# Mutations in an antibody Fv modelled against an HNH nuclease domain-containing protein

The target was an HNH nuclease domain-containing protein, possibly a single domain of it.

Target sequence: MEIWRVVTSNNNYLVSNLGKIRHKKKKKALVPVYDKDGYQTVKLYRNGKYKTVKVHRIVAFEFCKGYDETKEVDHINRIRNDNRAVNLQWLTHAQNNARKAEHGK

Starting Fv, with its heavy chain (HC) and light chain (LC) each numbered sequentially: VH: EVQLEESGGGLVTPGGSLRLSCAASGYTSDDALTSWVRQTPEKRLEWVAFIIGEGGYTSYPDTVKGRFTISRDDAKNTLYLQMSSLQSEDTAMYYCTREDADNPGYWGRGTTLTVSS VL: QAVVTQESALTTSPGETVTLTCRSSTGAVTDDNAANWVQEKPDHLFTGLIGATSDRVAGVPVRFSGSLIGGKAALTITGAQTEDEAIYFCALWYNDQDVFGGGTKLTVL

Predicted complex (target, then binder):
């Protein structure tokens, strides 16, 4: 079931556990843009300015336990545009490096 | 199409309490923004509460914060406004409204609250 | 707190184009203010017309359109009809606060 929460960093927006983001007052979900590393980004608007943010960080902040400002968000299945909350976790830099070493040679 | 019908209005003395209900027909999504808006006897519209999702995020203006509580029960497709410590300036016609990704503004028919000694 | 200002009254004729405006005391109105337009007819009948600045509510005639013009939200009625005589309210969104204007009485003669 899709669940929606208000985005804490910009309360004009909602985020779903399936990785969709929309403005509270607008019809359509934002269409994400990929950064150079294959992560989905959106631009959030507040007070006349846009700020580019990573979708997976917003989803993980609102739906995943273990947030710390020094942690990174990991895609459990290693698919960078799969931003469902069940596929995301907060890891320390060391934990993230260990997962990278485990996968890639 | 969504239809909204408010109920529970009436005459209350100052300091009293009352709960308004708003029954919705049709689909209600978890991302719907549902609100109570009142029209005063002076014909001004004032927003008094909104909620997003069942048990979700709520907001109130300072004029009612701490006295009014908005809630929704999506299984019953119903929006509530619990009002306490009612004052004469709370006298108004109260409307429920609903916005979602597909429909940006349904309004109910309203229910009247009169706060008078 | 922000103040939202509308014309108190406007008069038009059937077939004419009329534009109602909605100004914010905090500065230029943007899409982030998600302007809503609501029509009130006799016996407290409220009908939502436009949300999110320009999104027409299902069933609302296409002659009603919403936009941003000159730093204000605008409701344009292209080819006004006698049944469009009503009071029109706008509301602007300010970070979890909806603020309504005082309404514009539109007369169609």
């Amino acid at each position: 079931m899709e669940i929606w929460r208000v985005v804490t960093s910009n309360n004009n927006y909602l985020v779903s556990n399936l990785g969709k983001i929309r403005h509270k007052k607008k019809k359509k979900a934002l269409v994400p843009v990929y950064d150079k590393d294959g992560y989905q980004t959106v631009k959030l608007y507040r007070n006349g300015k846009y700020k580019t943010v990573k979708v997976h960080r917003i989803v993980a902040f609102e739906f995943c336990k273990g947030y710390d400002e020094t942690k990174e968000v990991d895609h459990i299945n290693r698919i960078r545009n799969d931003n469902r909350a069940v596929n995301l976790q907060w890891l320390t830099h060391a934990q993230n490096n260990a997962r990278k070493a485990e996968h890639g040679k | 199409e969504v239809q909204l019908e408010e109920s529970g209005g009436g005459l209350v003395t100052p300091g009293g309490s009352l709960r308004l209900s708003c029954a919705a027909s049709g689909y209600t999504s978890d991302d719907a923004l549902t609100s109570w808006v009142r029209q005063t006897p002076e014909k001004r519209l004032e927003w008094v509460a909104f909620i997003i999702g069942e048990g979700g995020y709520t907001s109130y203006p300072d004029t009612v914060k701490g006295r009014f509580t908005i809630s929704r029960d999506d299984a019953k497709n119903t929006l509530y406004l619990q009002m306490s410590s009612l004052q004469s300036e709370d006298t108004a016609m109260y409307y429920c409204t609903r916005e979602d990704a597909d429909n940006p503004g349904y309004w109910g028919r309203g229910t009247t609250l009169t706060v008078s000694s | 707190q922000a103040v939202v200002t509308q014309e108190s009254a406007l008069t038009t004729s059937p077939g004419e184009t009329v534009t109602l405006t909605c100004r914010s005391s905090t500065g230029a109105v943007t899409d982030d203010n998600a302007a809503n337009w609501v029509q009130e007819k006799p016996d407290h009948l409220f009908t939502g017309l436009i949300g999110a600045t320009s999104d027409r509510v299902a069933g609302v005639p296409v002659r009603f359109s919403g936009s941003l013009i000159g730093g204000k939200a605008a409701l344009t009625i292209t080819g006004a009809q006698t049944e469009d005589e009503a009071i029109y309210f706008c509301a602007l969104w300010y970070n979890d606060q909806d603020v309504f204007g005082g309404g514009t009485k539109l007369t169609v003669l």

Every structure and binding outcome described here came from prediction, and none from measurement.

## CDR-H2, CDR-L1 and CDR-L2

The first candidate, HC Gly56→Ala, was predicted to be neutral relative to the starting design, which remained the template (the best design so far). Neither residue at this CDR-H2 position held a steady contact with the target. Elsewhere, HC Glu99 stopped packing against target Lys25 and LC Asn95 lost its hydrogen bond to target Asn12, at no evident cost.

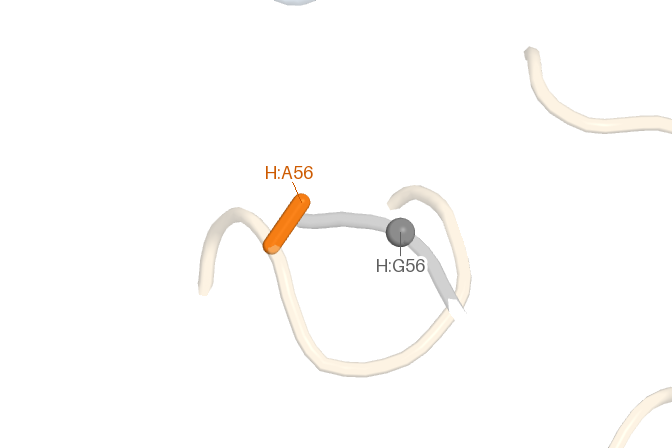
HC Gly56→Ala, with no target residue near enough to draw; close-ups show the old side chain in gray, the new in orange and target residues in blue. In every panel, a dashed line is a polar contact in that particular model; the discussion ignores those that don't recur across predictions.

Computed binding went down with HC Phe50→Pro. The CDR-H2 phenylalanine had only grazed target Lys24, yet the mutant could not be placed reliably on the target. Proline removes both an aromatic ring and a backbone NH, so it may have disturbed the support for the loop.

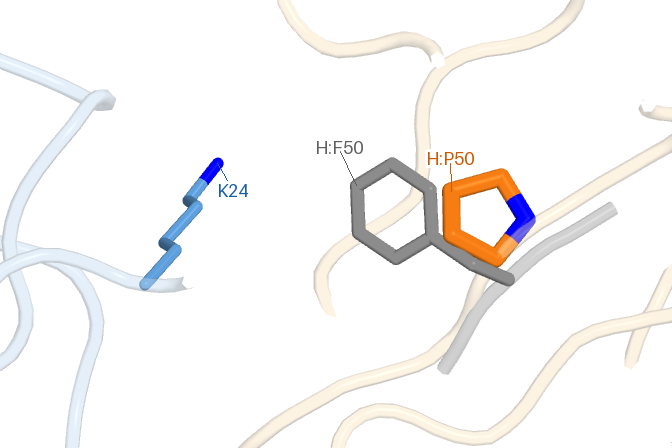
HC Phe50→Pro with target Lys24.

LC Asp31→Asn, in CDR-L1, was predicted to be deleterious. The aspartate had made marginal contact with target Lys26, and the asparagine model gave no dependable binding mode. Since the two side chains are similar in size, lost attraction to the target's lysine-rich loop, Lys24 to Lys27, was a plausible cause.

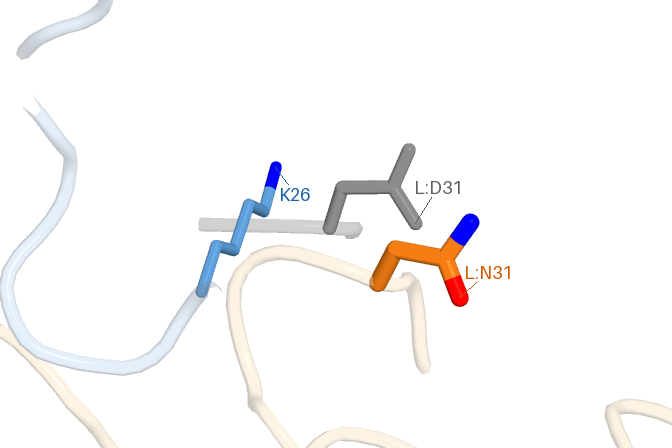
LC Asp31→Asn with target Lys26.

For LC Ser54→Asn, the predicted effect was negligible, and the template stood. This CDR-L2 position made no lasting contact with either polar side chain, which probably explained its tolerance.

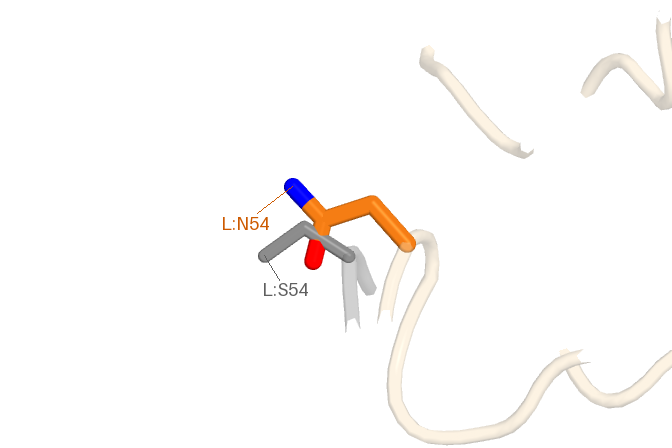
LC Ser54→Asn, with no target residue within drawing range.

HC Ile52→Leu had a negative predicted effect. In CDR-H2, the isoleucine had packed against target Leu14 and Lys24, whereas leucine left the arrangement of the complex uncertain. The residues are hydrophobic isomers, suggesting that the site depended on shape, particularly isoleucine's branch close to the backbone.

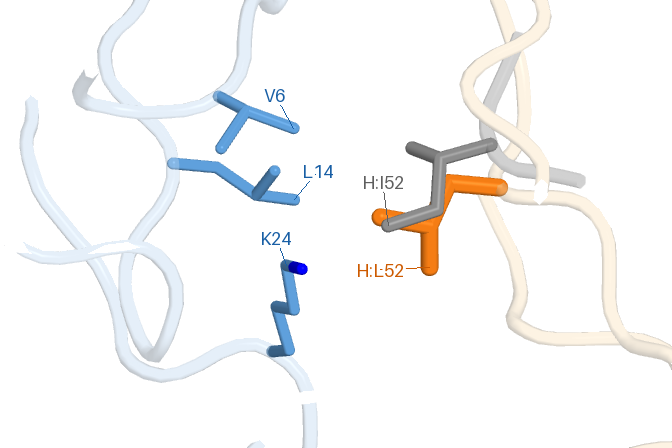
HC Ile52→Leu with target Val6, Leu14 and Lys24.

## CDR-H1

With HC Asp31→Ser, computed binding fell. The aspartate had packed against target Trp4 and held target Arg22 through both a salt bridge and a backbone hydrogen bond. No convincing complex emerged with serine, which is shorter and has no charge to pair with the arginine.

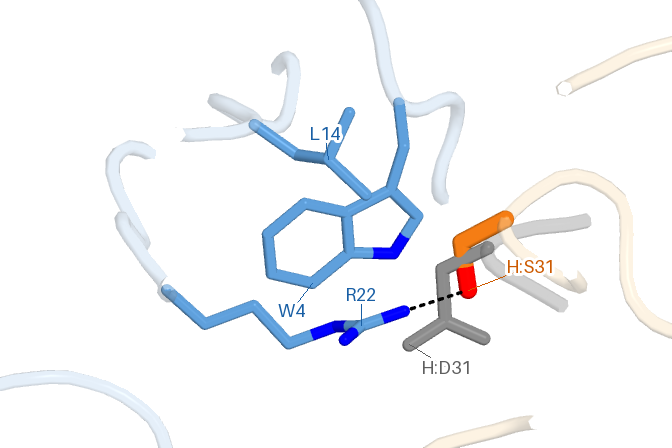
HC Asp31→Ser with target Trp4, Leu14 and Arg22.

The next candidate, HC Leu33→Val, was also predicted to be deleterious. Leucine had just brushed target Lys24 and Lys25, and the valine variant's placement was unreliable. Such slight contacts explained little, although the shorter side chain may have supported the surrounding loops less well.

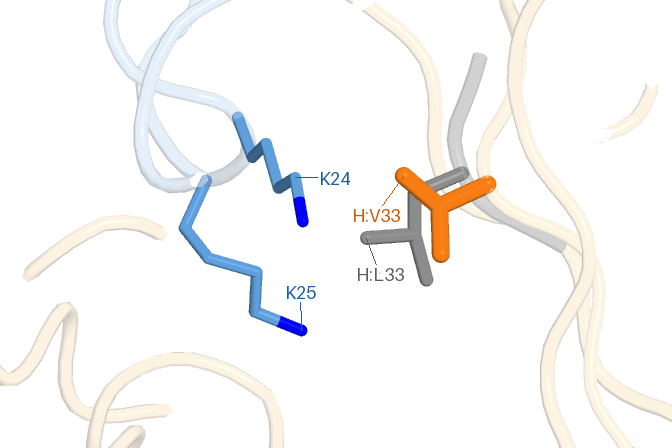
HC Leu33→Val with target Lys24 and Lys25.

## The light-chain loops

The predicted effect of LC Ala52→Gln was negative. This CDR-L2 alanine had rested against target Lys26, but with glutamine the Fv found no well-defined position. The site probably had room for a methyl group and not for a long polar side chain.

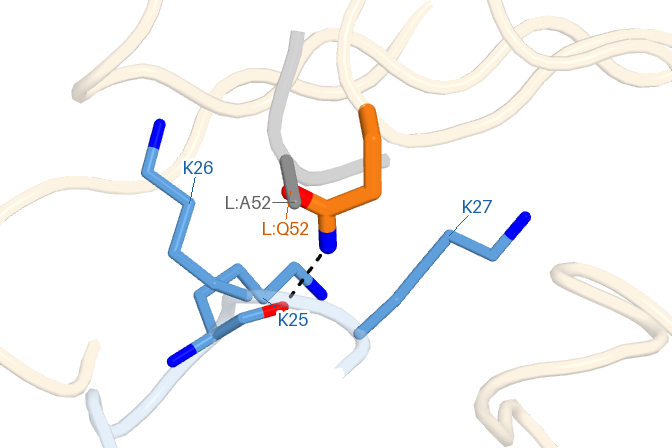
LC Ala52→Gln with target Lys25, Lys26 and Lys27.

LC Ala34→Asp, in CDR-L1, lowered computed binding. Alanine had packed against target Lys25, and the aspartate complex could not be modelled with confidence. Although an acid might seem to suit a lysine, Lys25 already formed salt bridges with HC Glu99 and LC Asp98. Another carboxylate may have crowded them or been costly to bury.

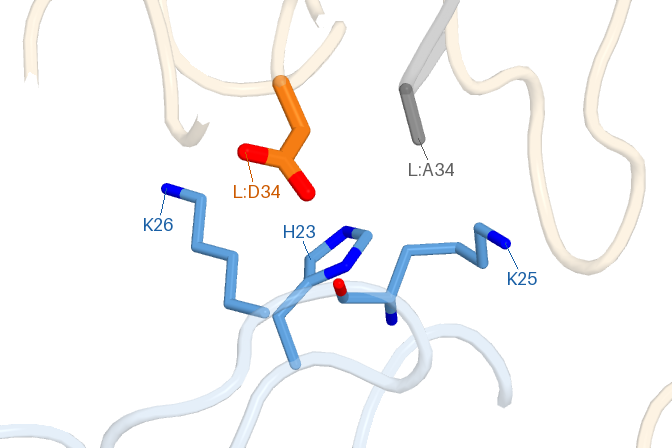
LC Ala34→Asp with target His23, Lys25 and Lys26.

Reversing a CDR-L3 charge with LC Asp96→Lys was predicted to be deleterious. The aspartate had formed a hydrogen bond to target Asn11 and a salt bridge with target Lys24. Lysine yielded no trustworthy docking arrangement, consistent with attraction turning into repulsion. The starting design therefore remained the template.

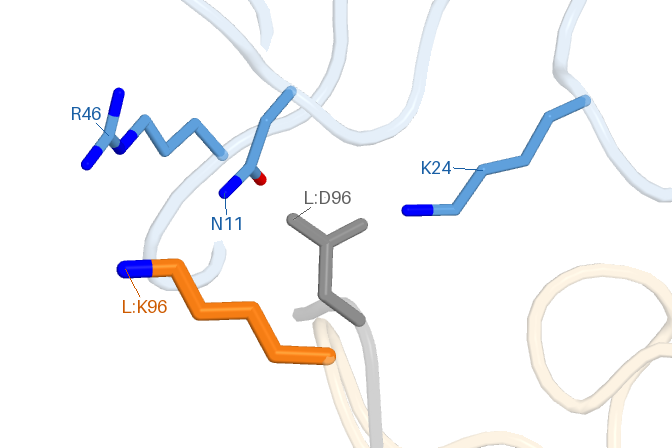
LC Asp96→Lys with target Asn11, Lys24 and Arg46.

## The heavy chain at the target's N-terminal strand

Computed binding rose sharply with HC Asp30→Ser, and this candidate became the template. The CDR-H1 serine retained the aspartate's hydrogen bond to the backbone of target Trp4, while HC Asp31 gained packing against target Arg22. In the light chain, LC Trp93 stopped packing against target Lys24, and LC Asn95 and LC Asp96 lost their hydrogen bonds to target Asn12 and Asn11, respectively.

These shifts did not readily account for so large a gain. One possibility was that a neutral hydroxyl made the backbone bond without the cost of partly burying a charge near target Glu2.

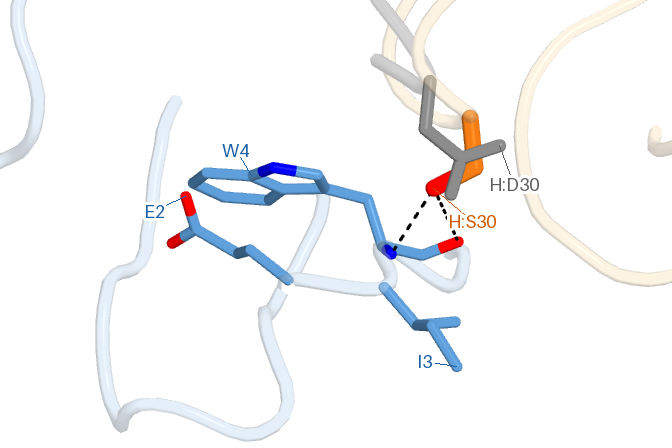
HC Asp30→Ser with target Glu2, Ile3 and Trp4.

On the new template, HC Gly53→Glu had a strongly negative predicted effect. This CDR-H2 glycine had lain in light contact with target Trp4, and the glutamate variant lacked a credible bound arrangement. There may have been no space for a side chain, or the loop may have needed a backbone conformation that glycine adopts more easily.

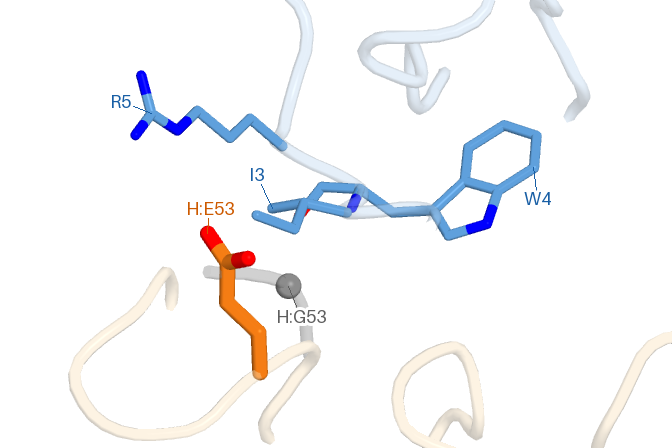
HC Gly53→Glu with target Ile3, Trp4 and Arg5.

HC Asp31→Tyr, back in CDR-H1, was predicted to be highly deleterious. Aspartate had packed against target Trp4 and Arg22 while keeping its salt bridge and backbone hydrogen bond to the arginine. With tyrosine, the binding mode was unresolved. As both a small and a large neutral replacement had fared worse, the charge pair probably mattered, and the ring's bulk may have added a clash.

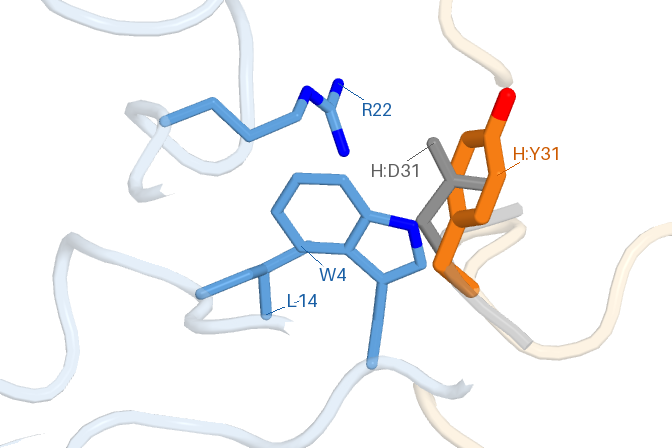
HC Asp31→Tyr with target Trp4, Leu14 and Arg22.

HC Gly55→Glu was predicted to be beneficial and was carried forward alongside HC Ser30. Where the CDR-H2 glycine had made no persistent contact, glutamate packed against target Arg5 and hydrogen-bonded to the backbone of target Val6. LC Trp93 regained its packing on target Lys24, and LC Asn95 bonded to target Asn12 and Asn47, although HC Ala101 ceased to pack against target Arg22.

The gain plausibly came from extending the interface along the strand, where an exposed backbone NH can accept a carboxylate as its partner. The same substitution had fared very differently at HC position 53, suggesting that the local geometry mattered more than the added charge.

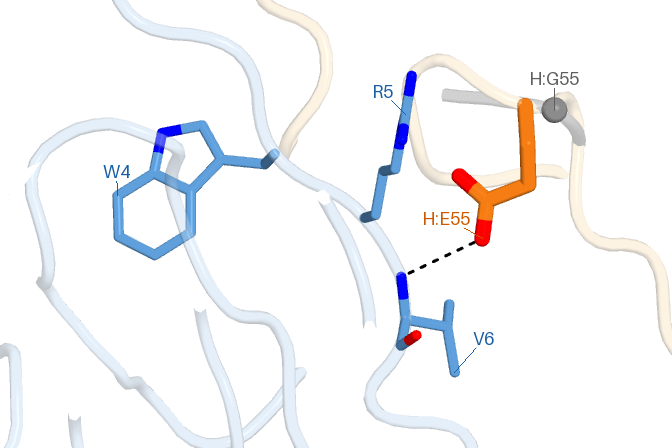
HC Gly55→Glu with target Trp4, Arg5 and Val6.

## CDR-H3

Computed binding was essentially unchanged by HC Ala101→Ser, and the mutation was not retained. Alanine had only skimmed target Lys27, and serine made similarly faint contact with target Arg22 and Lys27. The added hydroxyl apparently found no firm partner.

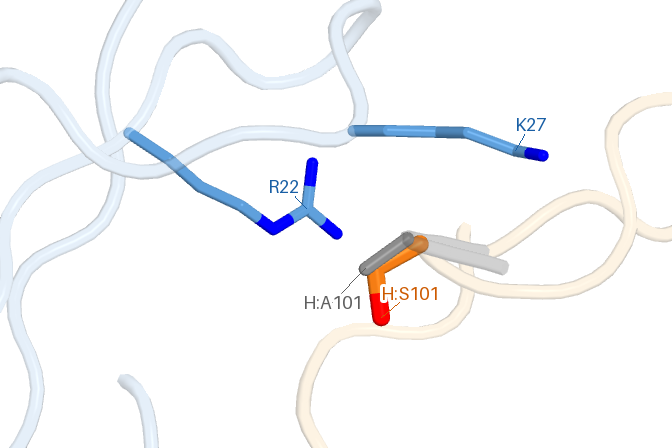
HC Ala101→Ser with target Arg22 and Lys27.

HC Gly105→Asp was predicted to be neutral, leaving the template as it was. Neither residue engaged the target consistently, so the extra negative charge was probably too distant to help.

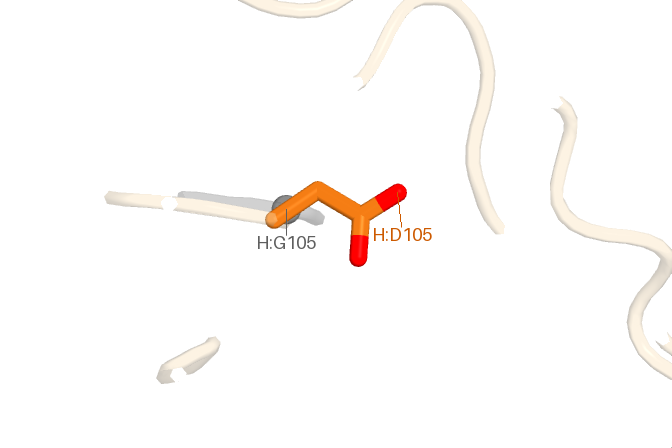
HC Gly105→Asp, with no target residue close enough to show.

## The complex and the target's preferences

The best design overall combined HC Asp30→Ser with HC Gly55→Glu. Its predicted binding was far better than that of the starting design, and its interface was modelled with confidence.

Final Fv sequence: VH: EVQLEESGGGLVTPGGSLRLSCAASGYTSSDALTSWVRQTPEKRLEWVAFIIGEEGYTSYPDTVKGRFTISRDDAKNTLYLQMSSLQSEDTAMYYCTREDADNPGYWGRGTTLTVSS VL: QAVVTQESALTTSPGETVTLTCRSSTGAVTDDNAANWVQEKPDHLFTGLIGATSDRVAGVPVRFSGSLIGGKAALTITGAQTEDEAIYFCALWYNDQDVFGGGTKLTVL

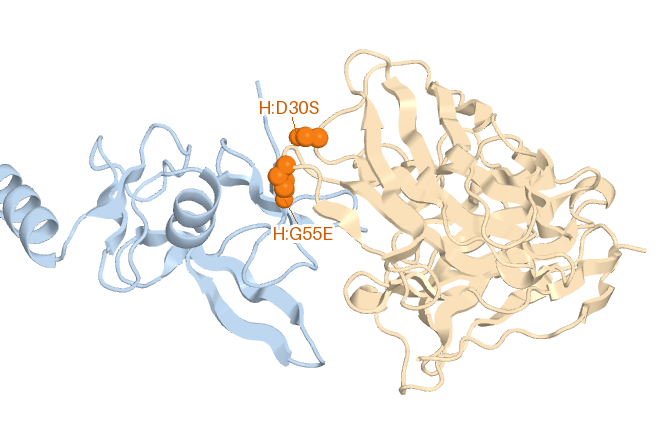
The final complex, with the target in pale blue, the Fv in pale orange and side chains that differ from the start as orange spheres.

Along the target's N-terminal strand, the predictions favored side chains that hydrogen-bond to its backbone: a small neutral serine at HC 30 for Trp4, and a longer glutamate at HC 55 for Val6. In the final model, HC Glu54 also paired with the backbone of target Trp4 and formed a salt bridge with target Arg5, while HC Tyr57 packed on target Val6; neither was varied. Beside the strand, the preferred residues were aspartate at HC 31 for target Arg22 and isoleucine at HC 52 for target Leu14 and Lys24.

At the target's lysine-rich loop, the models favored well-placed acids and close packing. LC Asp96 paired with Lys24, HC Glu99 and LC Asp98 with Lys25, and LC Asp32 with Lys26. LC Trp93 lay across target His23 to Lys25, with the small LC Ala34 and LC Ala52 against target Lys25 and Lys26, and LC Asn95 bonded to target Asn12 and Asn47. Of these, only LC Asp96 and the alanines were tested.

The predictions argued against neutralizing HC Asp31 or LC Asp31, reversing the charge of LC Asp96, and putting larger polar residues in place of HC Gly53, LC Ala34 or LC Ala52. They also favored keeping HC Leu33, HC Phe50 and HC Ile52, where the replacements tried altered side-chain shape. Despite the basic surface, added negative charge was predicted to help only where it had both room and a specific partner.